# Side-chain recognition between a nanobody and an acyl-CoA thioesterase

An arginine, with its long aliphatic stem and charged tip, projects from a strand of the YbgC/FadM family acyl-CoA thioesterase from Cellvibrionales. It marks a site built mostly of strands, against which variants of a nanobody were ranked. All structures and binding outcomes here were predicted by computation, and none was measured in an assay.

Target: MNDFDMKARVYIEDTDAGGIVYYANYLRFMERARTEFFRRLGYLKPALFNGFQFVVRDVSVRYLKPAFLDDELSISVALIGVSRFAFEMSQEIHRFDERLVIGFVKSVCVEEKNKRLTKMPNKLFELLQSHTIQ

Starting nanobody: QGQLVESGGGLVQPGGSLRLSCADAGSNFGNGHIAWYRQAPGKERELVARIVMDSYIYYADFVKGRFTISRDNAKSTLYLQMNSLKPEDTAMYYCARLAAVGGVIYLYWGQGTRVTVSA

A model of the two together, with the target as the first chain:
Amino acid sequence: MNDFDMKARVYIEDTDAGGIVYYANYLRFMERARTEFFRRLGYLKPALFNGFQFVVRDVSVRYLKPAFLDDELSISVALIGVSRFAFEMSQEIHRFDERLVIGFVKSVCVEEKNKRLTKMPNKLFELLQSHTIQ
Amino acid sequence: QGQLVESGGGLVQPGGSLRLSCADAGSNFGNGHIAWYRQAPGKERELVARIVMDSYIYYADFVKGRFTISRDNAKSTLYLQMNSLKPEDTAMYYCARLAAVGGVIYLYWGQGTRVTVSA
């Protein structure tokens, strides 16, 4: 399967005084969804596996419509590109069929110890390639 | 749900140029993922180029700088400028966008436009 989403309920702690989600909290929803994507693939504690980790290089977000207190959100993860050193994901946040937020994330593989750019292990690279949207 | 309509295909000689267009007639136009794919006779559909958020662009290796993807948000239109065309570029060209319905992600396809490159 090349598709994935995570459900999240908007709680009062996620909102500002006006009852809409504070803009920075969408990034947290997106991060949790990416964590669950890797968990589904068997990679617990995302970005750390046998001496390597992924660090976010680029995040871009477009806020189209607000989410409100008590909304149930669907946060998608689509793996759209993989190289030996990086992966790229498209993410969207929906309320039912209504698109609220569009995002792009690029993460790079680094050695945990020294944070230098490194190639991800072949097994992981092949697994991610097989889950890349075609 | 928008409707994707490709145009601009045709017959062209090797070394020539074509500009493909993909109109998104829907009211839900956004800066998400949209792409060009192609399918040559007897081959599987393959990614040619994609653009996300107007600036995150990928080209397949076979493009080698010959094609340029772009998006005009005011016209809700995706473009593919194809230069230095080769017979190997002969294919049906499709635009596709990522869509999410009920949390399920899929590619939503247009009908395609044919490009033929021959002497």
């Amino acid at each position: 399967m090349n598709d994935f989403d995570m459900k999240a309920r908007v709680y009062i702690e996620d909102t500002d005084a006006g009852g809409i989600v504070y803009y920075a909290n969408y990034l947290r929803f997106m991060e949790r969804a990416r964590t669950e994507f890797f968990r589904r693939l068997g990679y617990l504690k995302p970005a750390l596996f046998n001496g390597f980790q992924f660090v976010v290089r680029d995040v871009s977000v477009r806020y189209l419509k607000p989410a409100f207190l008590d909304d149930e959100l669907s946060i998608s993860v689509a793996l759209i590109g993989v190289s030996r050193f990086a992966f790229e994901m498209s993410q969207e946040i929906h309320r039912f069929d209504e698109r609220l937020v569009i995002g792009f994330v690029k993460s790079v593989c680094v050695e945990e110890k020294n944070k230098r750019l490194t190639k991800m292990p072949n097994k992981l690279f092949e697994l991610l390639q097989s889950h890349t949207i075609q | 749900q928008g409707q994707l309509v490709e145009s601009g295909g045709g017959l062209v000689q090797p070394g020539g140029s074509l500009r493909l267009s993909c109109a998104d007639a829907g009211s839900n136009f956004g800066n998400g993922h949209i792409a060009w794919y192609r399918q040559a006779p007897g081959k599987e559909r393959e990614l040619v180029a994609r653009i996300v958020m107007d600036s995150y662009i990928y080209y397949a290796d076979f493009v080698k700088g010959r094609f340029t993807i772009s998006r005009d948000n005011a016209k809700s239109t995706l473009y593919l400028q194809m230069n230095s065309l080769k017979p190997e570029d002969t294919a049906m060209y499709y635009c596709a966008r990522l869509a999410a319905v009920g949390g399920v992600i899929y590619l939503y396809w247009g009908q395609g436009t044919r490009v033929t490159v021959s002497a």

Each trial applied one or more swaps to the current lead, the best nanobody so far. Numbering runs sequentially along each chain and follows no antibody scheme.

## Trial 1: Asn28Thr/Met53Val

Our model suggested that Asn28Thr/Met53Val severely hindered recognition of the target. In CDR1, Asn28 had made a backbone hydrogen bond to target Arg99, while Met53 in CDR2 had lain across target Ser60, Val61, Arg62 and Ile102. The variant could not be placed reliably. Valine may lack the necessary reach, though neither swap was tested alone.

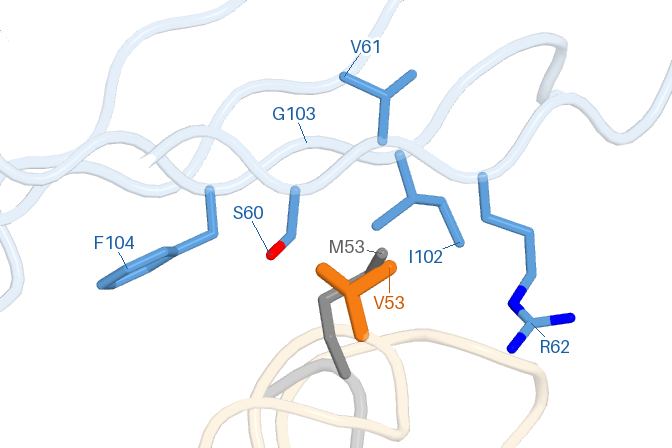
Met53Val, with the old side chain gray, the new one orange and target residues, including Ser60, Arg62 and Ile102, blue. These views use one predicted model apiece and draw its polar contacts as dashes; only those that persist from model to model count as bonds in the text.

## Trial 2: His33Gln

His33Gln rendered the binder far less sticky toward the target in the prediction. The CDR1 histidine had rested against target Ile80, and with glutamine no dependable complex emerged. A flexible polar amide is probably a poor cover for that hydrocarbon side chain.

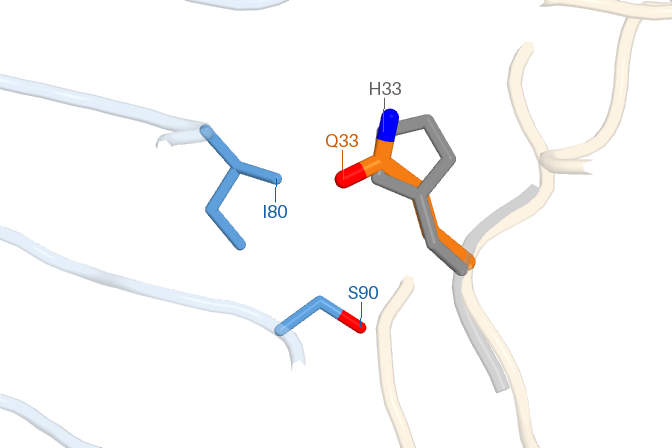
His33Gln beside target Ile80 and Ser90.

## Trial 3: Gly102Tyr/Leu107Gln

Predicted binding after Gly102Tyr/Leu107Gln was about the same. In CDR3, Tyr102 exchanged glycine's backbone hydrogen bond to target Asp97 for packing against target Phe96 and Asp97. Gln107 met target Ile133 as leucine had, while binder Asn31 left target Arg62. The starting design remained the current lead.

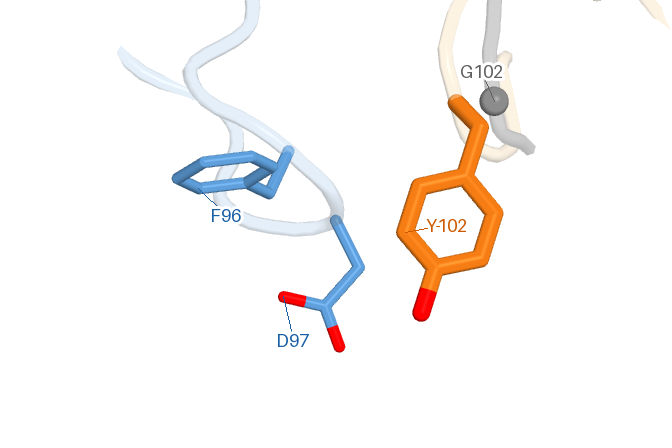
Gly102Tyr with target Phe96 and Asp97.

## Trial 4: Ser55Lys/Tyr56Trp

In the computed standings, Ser55Lys/Tyr56Trp outperformed the current lead. Position 55 in CDR2 made no lasting target contact before or after. Trp56 preserved tyrosine's hydrogen bond to target Ser60 and its contact with target Phe104, and also reached target Asp58. Elsewhere, binder Val104 met target Asp3, and binder Asn28 lost its bond to target Arg99. The broader indole is a plausible but unproven source of the gain. Both swaps were carried forward.

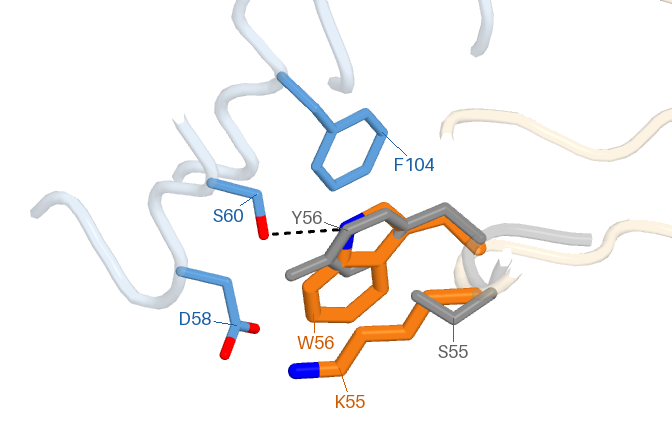
Ser55Lys/Tyr56Trp with target Asp58, Ser60 and Phe104.

## Trial 5: Met53Arg/Trp56Tyr

Against the target, the Met53Arg/Trp56Tyr form was predicted to perform far worse than the current lead. It gave up both the methionine and the indole that had covered the strands around target Ser60, and no trustworthy arrangement resulted. Repulsion between the new arginine and target Arg62 may have contributed.

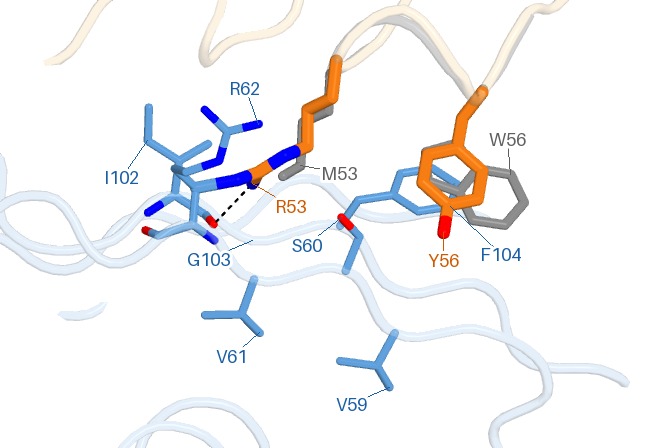
Met53Arg/Trp56Tyr near target Ser60, Arg62 and Phe104.

## Trial 6: Met53Asp

With Met53Asp in place, the modelled binder fell far below the current lead. Methionine had spanned target Ser60, Val61, Ile102 and Gly103, whereas the aspartate variant found no convincing fit. Even with target Arg62 nearby, a short carboxylate apparently could not replace a long nonpolar chain.

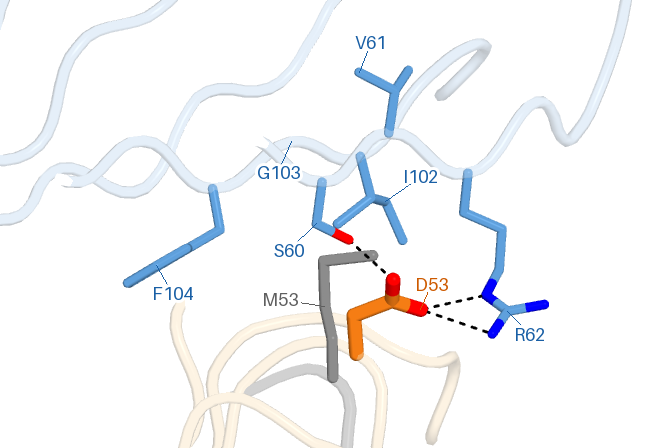
Met53Asp near target Ser60, Arg62 and Ile102.

## Trial 7: Gly30Lys/Gly103Phe

Our model suggested that Gly30Lys/Gly103Phe greatly impaired recognition. Gly30 in CDR1 had no regular partner, and Gly103 in CDR3 only grazed target Asp5. Those contacts do not explain the loss, and the variant's placement was uncertain. Either loop may have needed glycine's small size or backbone freedom.

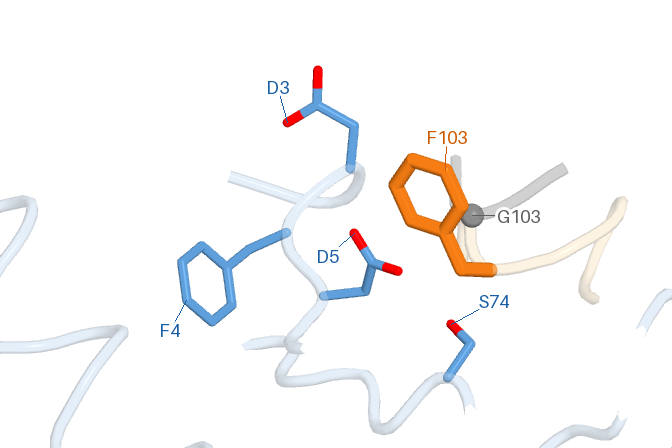
Gly103Phe near target Asp3, Asp5 and Ser74.

## Trial 8: His33Leu/Ile105Phe

His33Leu/Ile105Phe made the binder stickier toward the target, as modelled. Leu33 stayed against target Ile80. In CDR3, Ile105 had touched target Ser76 and Ala78; Phe105 extended that footprint to target Val77, Ser90, Gln91 and Glu92, and its backbone hydrogen-bonded to target Asn2. Binder Ala100 also settled against target Glu92. A broad ring seems suited to lying across these strands, although the credit cannot be divided here. Both swaps were kept.

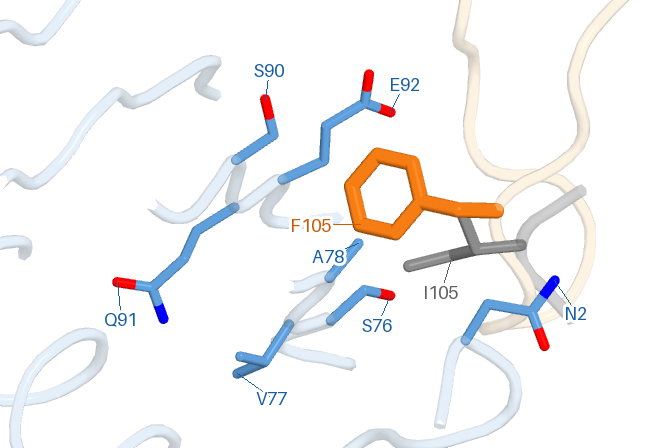
Ile105Phe among target Asn2, Ser76, Ala78, Ser90 and Glu92.

## Trial 9: Trp56Tyr/Phe105Ile

Computed binding after Trp56Tyr/Phe105Ile was much weaker. Tyr56 held target Ser60 and Phe104 but missed Asp58. Ile105 touched only target Met1, Ser76 and Ala78, without the backbone bonds to Asn2. Binder Tyr106 picked up target Met1, while binder Ala100 left target Glu92. At least one of the larger rings evidently mattered.

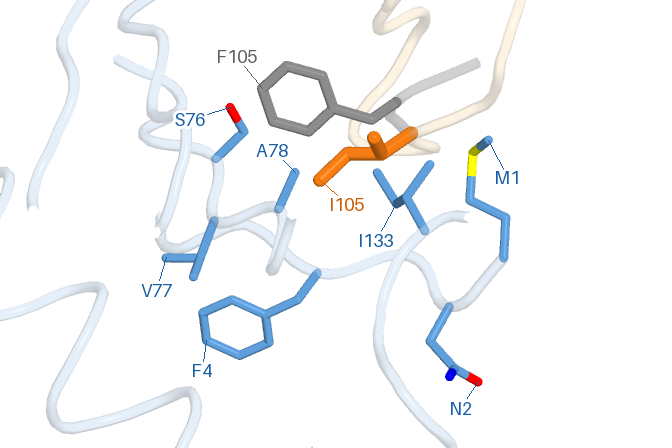
Phe105Ile with target Met1, Asn2, Ser76 and Ala78.

## Trial 10: Met53Tyr/Leu98Asn

The pair Met53Tyr/Leu98Asn stood far behind the current lead in the predicted ranking. Met53 had fitted the strands around target Val61 and Ile102, and Leu98 in CDR3 had leaned on target Ile133. No reliable complex was obtained. A rigid ring at the first position, a polar amide at the second, or both could have been responsible.

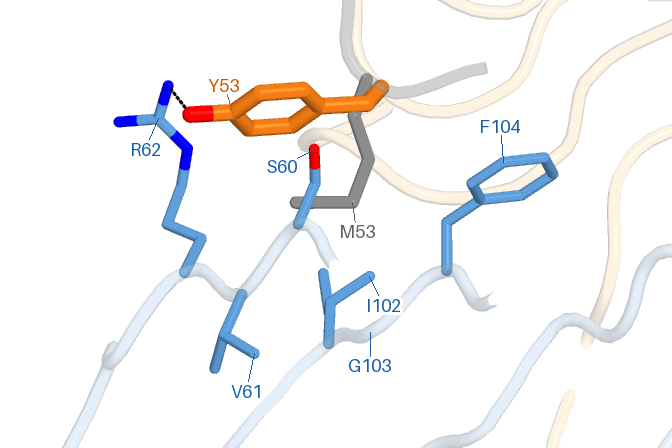
Met53Tyr near target Val61, Arg62 and Ile102.

## Trial 11: Leu33Phe

Against the target, the Leu33Phe form performed better than the current lead in the calculation. Like leucine, phenylalanine lay against target Ile80, and elsewhere binder Gly103 gained a backbone hydrogen bond to target Ser76. A flat aromatic face may cover the isoleucine more fully and help seat CDR3. This variant became the current lead.

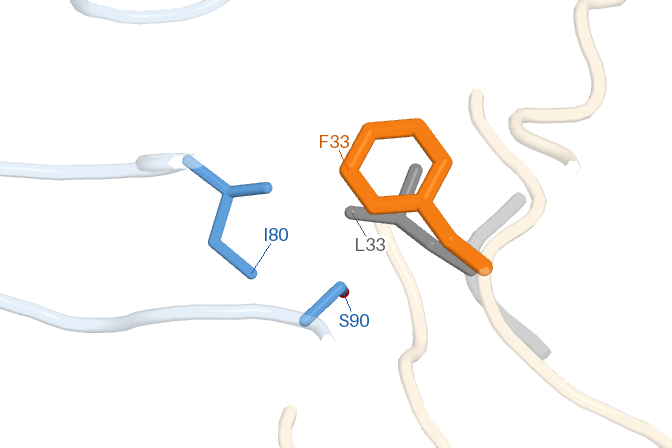
Leu33Phe beside target Ile80 and Ser90.

## Trial 12: Leu98Gln

With Leu98Gln in place, the binder was predicted to underperform the current lead. Residue 98 moved from target Ile133 to target Glu92, with which binder Ala100 lost both its packing and its backbone bond. New backbone bonds from binder Gly102 to target Ser74 and Asp97 did not compensate, suggesting that leucine's nonpolar contact held CDR3 in a better position.

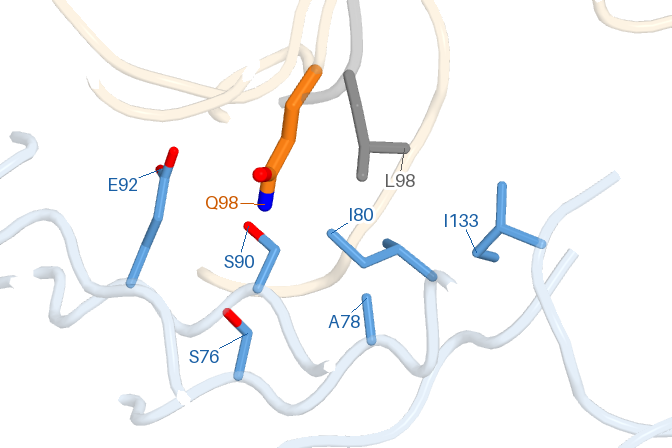
Leu98Gln with target Ile80, Glu92 and Ile133.

## Trial 13: Phe33Tyr

Our model suggested that Phe33Tyr left recognition essentially unaffected. Either ring rested on target Ile80, so the added hydroxyl appeared tolerated but unhelpful. The current lead kept Phe33.

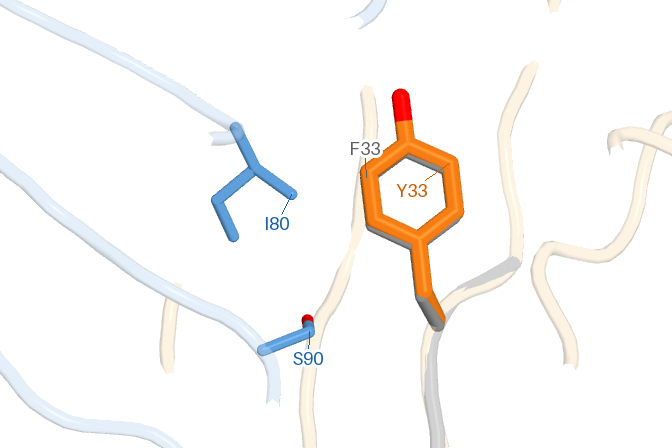
Phe33Tyr beside target Ile80 and Ser90.

## Trial 14: Trp56Thr/Leu107Thr

Trp56Thr/Leu107Thr left the modelled binder much less sticky toward the target. Thr56 still reached target Phe104 but lost Asp58 and the hydrogen bond to Ser60. Thr107 merely brushed target Ile133, where leucine had packed, and binder Met53 parted from target Arg62. Threonine was probably too short at one or both positions.

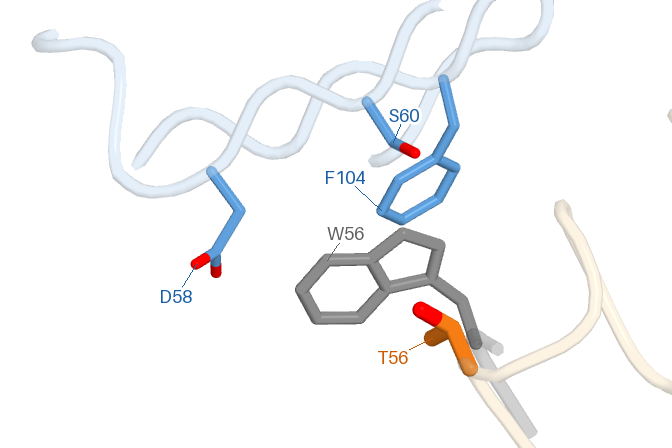
Trp56Thr with target Asp58, Ser60 and Phe104.

## Trial 15: Phe33Ile/Val104Ile

Binding after Phe33Ile/Val104Ile was predicted to be far weaker. Ile33 still met target Ile80, and Ile104 in CDR3 added target Asn2 to valine's contact with Asp3. Binder Arg50 gained a hydrogen bond to the backbone of target Ile80, but binder Met53, Gly103 and Leu107 lost their respective contacts with target Gly103, Ser76 and Ile133. Removing the ring may have shifted the interface, although the swaps were not separated.

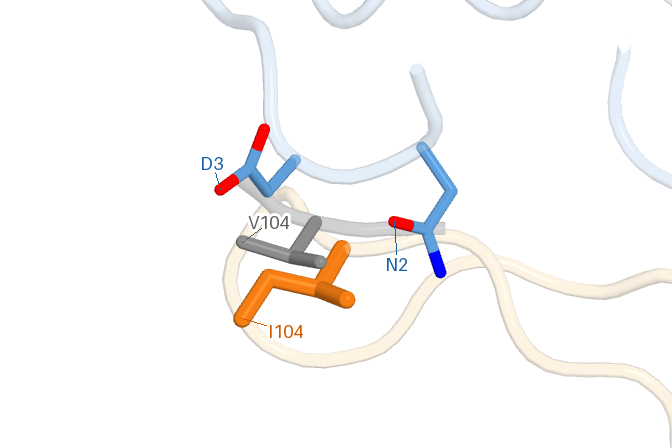
Val104Ile beside target Asn2 and Asp3.

## Trial 16: Met53Glu

In the computed standings, Met53Glu trailed the current lead by a wide margin. Glutamate formed a salt bridge with target Arg62 but surrendered methionine's packing along target Ser60 to Arg62 and Ile102 to Phe104. Binder Asp54 lost its own bridge to that arginine, and binder Trp56 its hydrogen bond to target Ser60. Charge pairing seemed a poor substitute for nonpolar coverage.

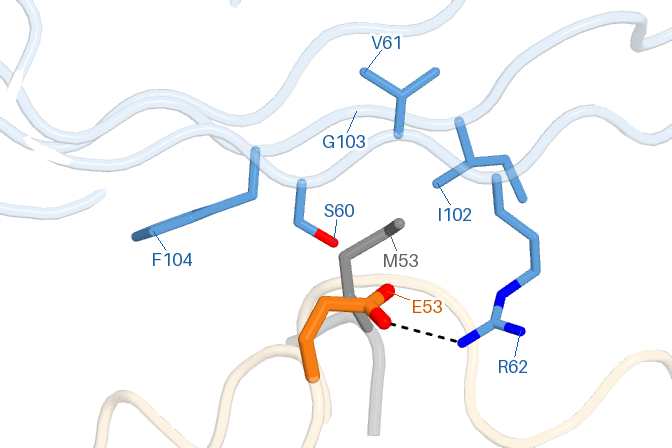
Met53Glu near target Ser60, Arg62 and Phe104.

## Trial 17: Asn31Lys/Gly103Phe

Against the target, the Asn31Lys/Gly103Phe form fared far worse than the current lead in the prediction. Asn31 in CDR1 had hydrogen-bonded to target Arg62 and touched target Ile102; lysine instead brought a like charge beside the arginine. Phe103 lay against target Asp5 but lacked glycine's backbone bond to target Ser76, and the salt bridge from binder Asp54 also disappeared. Repulsion and a displaced CDR3 are both plausible causes.

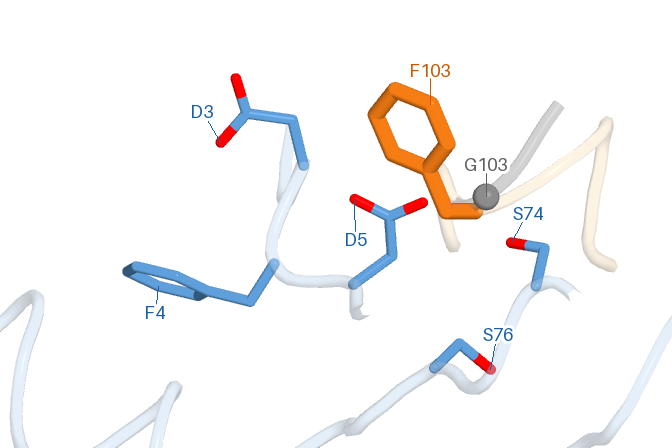
Gly103Phe near target Asp5, Ser74 and Ser76.

## Trial 18: Ala100Tyr/Val104Asn

With Ala100Tyr/Val104Asn in place, the modelled binder underperformed the current lead. In CDR3, Tyr100 hydrogen-bonded to target Asp5 and Ser74 and leaned on His94, abandoning alanine's hold on target Glu92. Asn104 scarcely reached target Asp3, valine's former partner. Binder Arg50, Asp54 and Gly103 also lost contacts, so the new polar bonds may have come at the expense of the wider fit.

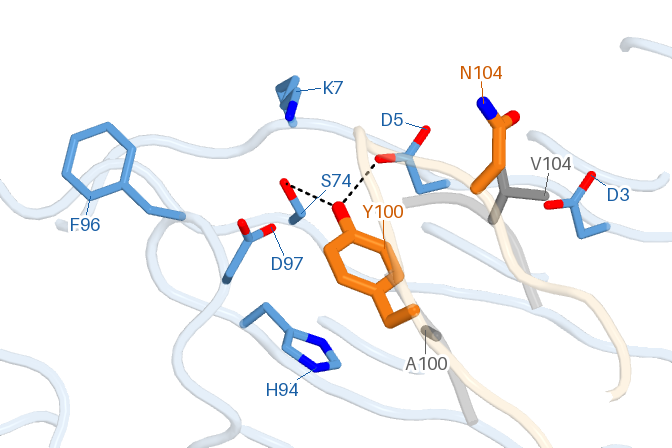
Ala100Tyr/Val104Asn with target Asp3, Asp5, Ser74 and His94.

## What the target asks of a binder

The best design overall came from trial 11 and carried His33Phe/Ser55Lys/Tyr56Trp/Ile105Phe. It ranked far above the start, with a confidently predicted interface.

Final nanobody: QGQLVESGGGLVQPGGSLRLSCADAGSNFGNGFIAWYRQAPGKERELVARIVMDKWIYYADFVKGRFTISRDNAKSTLYLQMNSLKPEDTAMYYCARLAAVGGVFYLYWGQGTRVTVSA

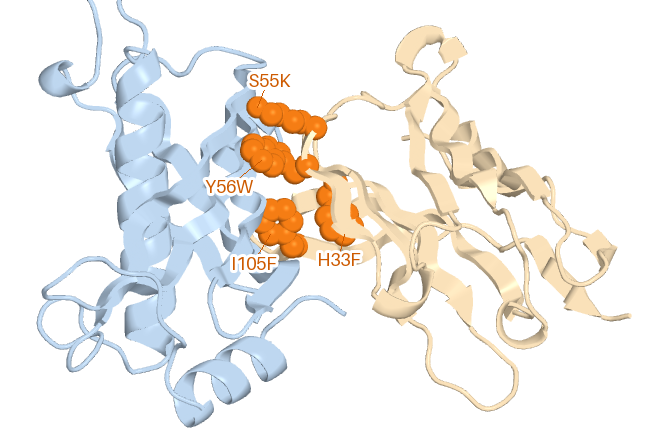
The final complex, with the target pale blue, the binder pale orange and side chains that differ from the start as orange spheres.

The predictions favored broad, largely nonpolar side chains laid across the target's strands. These were phenylalanine or tyrosine at binder position 33 against target Ile80, methionine at 53 between target Ser60 and Ile102, tryptophan at 56 over target Asp58 and Phe104, and phenylalanine at 105 across target Ser76 and Glu92. Support for the last two came only from paired swaps.

Around this core, the favored design kept Leu98 and Leu107 against target Ile133, Asn31 and Asp54 as polar partners for target Arg62, and Arg50 paired with target Glu88.

The predictions disfavored acidic residues at binder position 53 and glutamine at 33 or 98. Paired swaps also argued, less directly, against other replacements for Met53, a small residue at 56, a positive charge near target Arg62 and bulk at binder Gly103.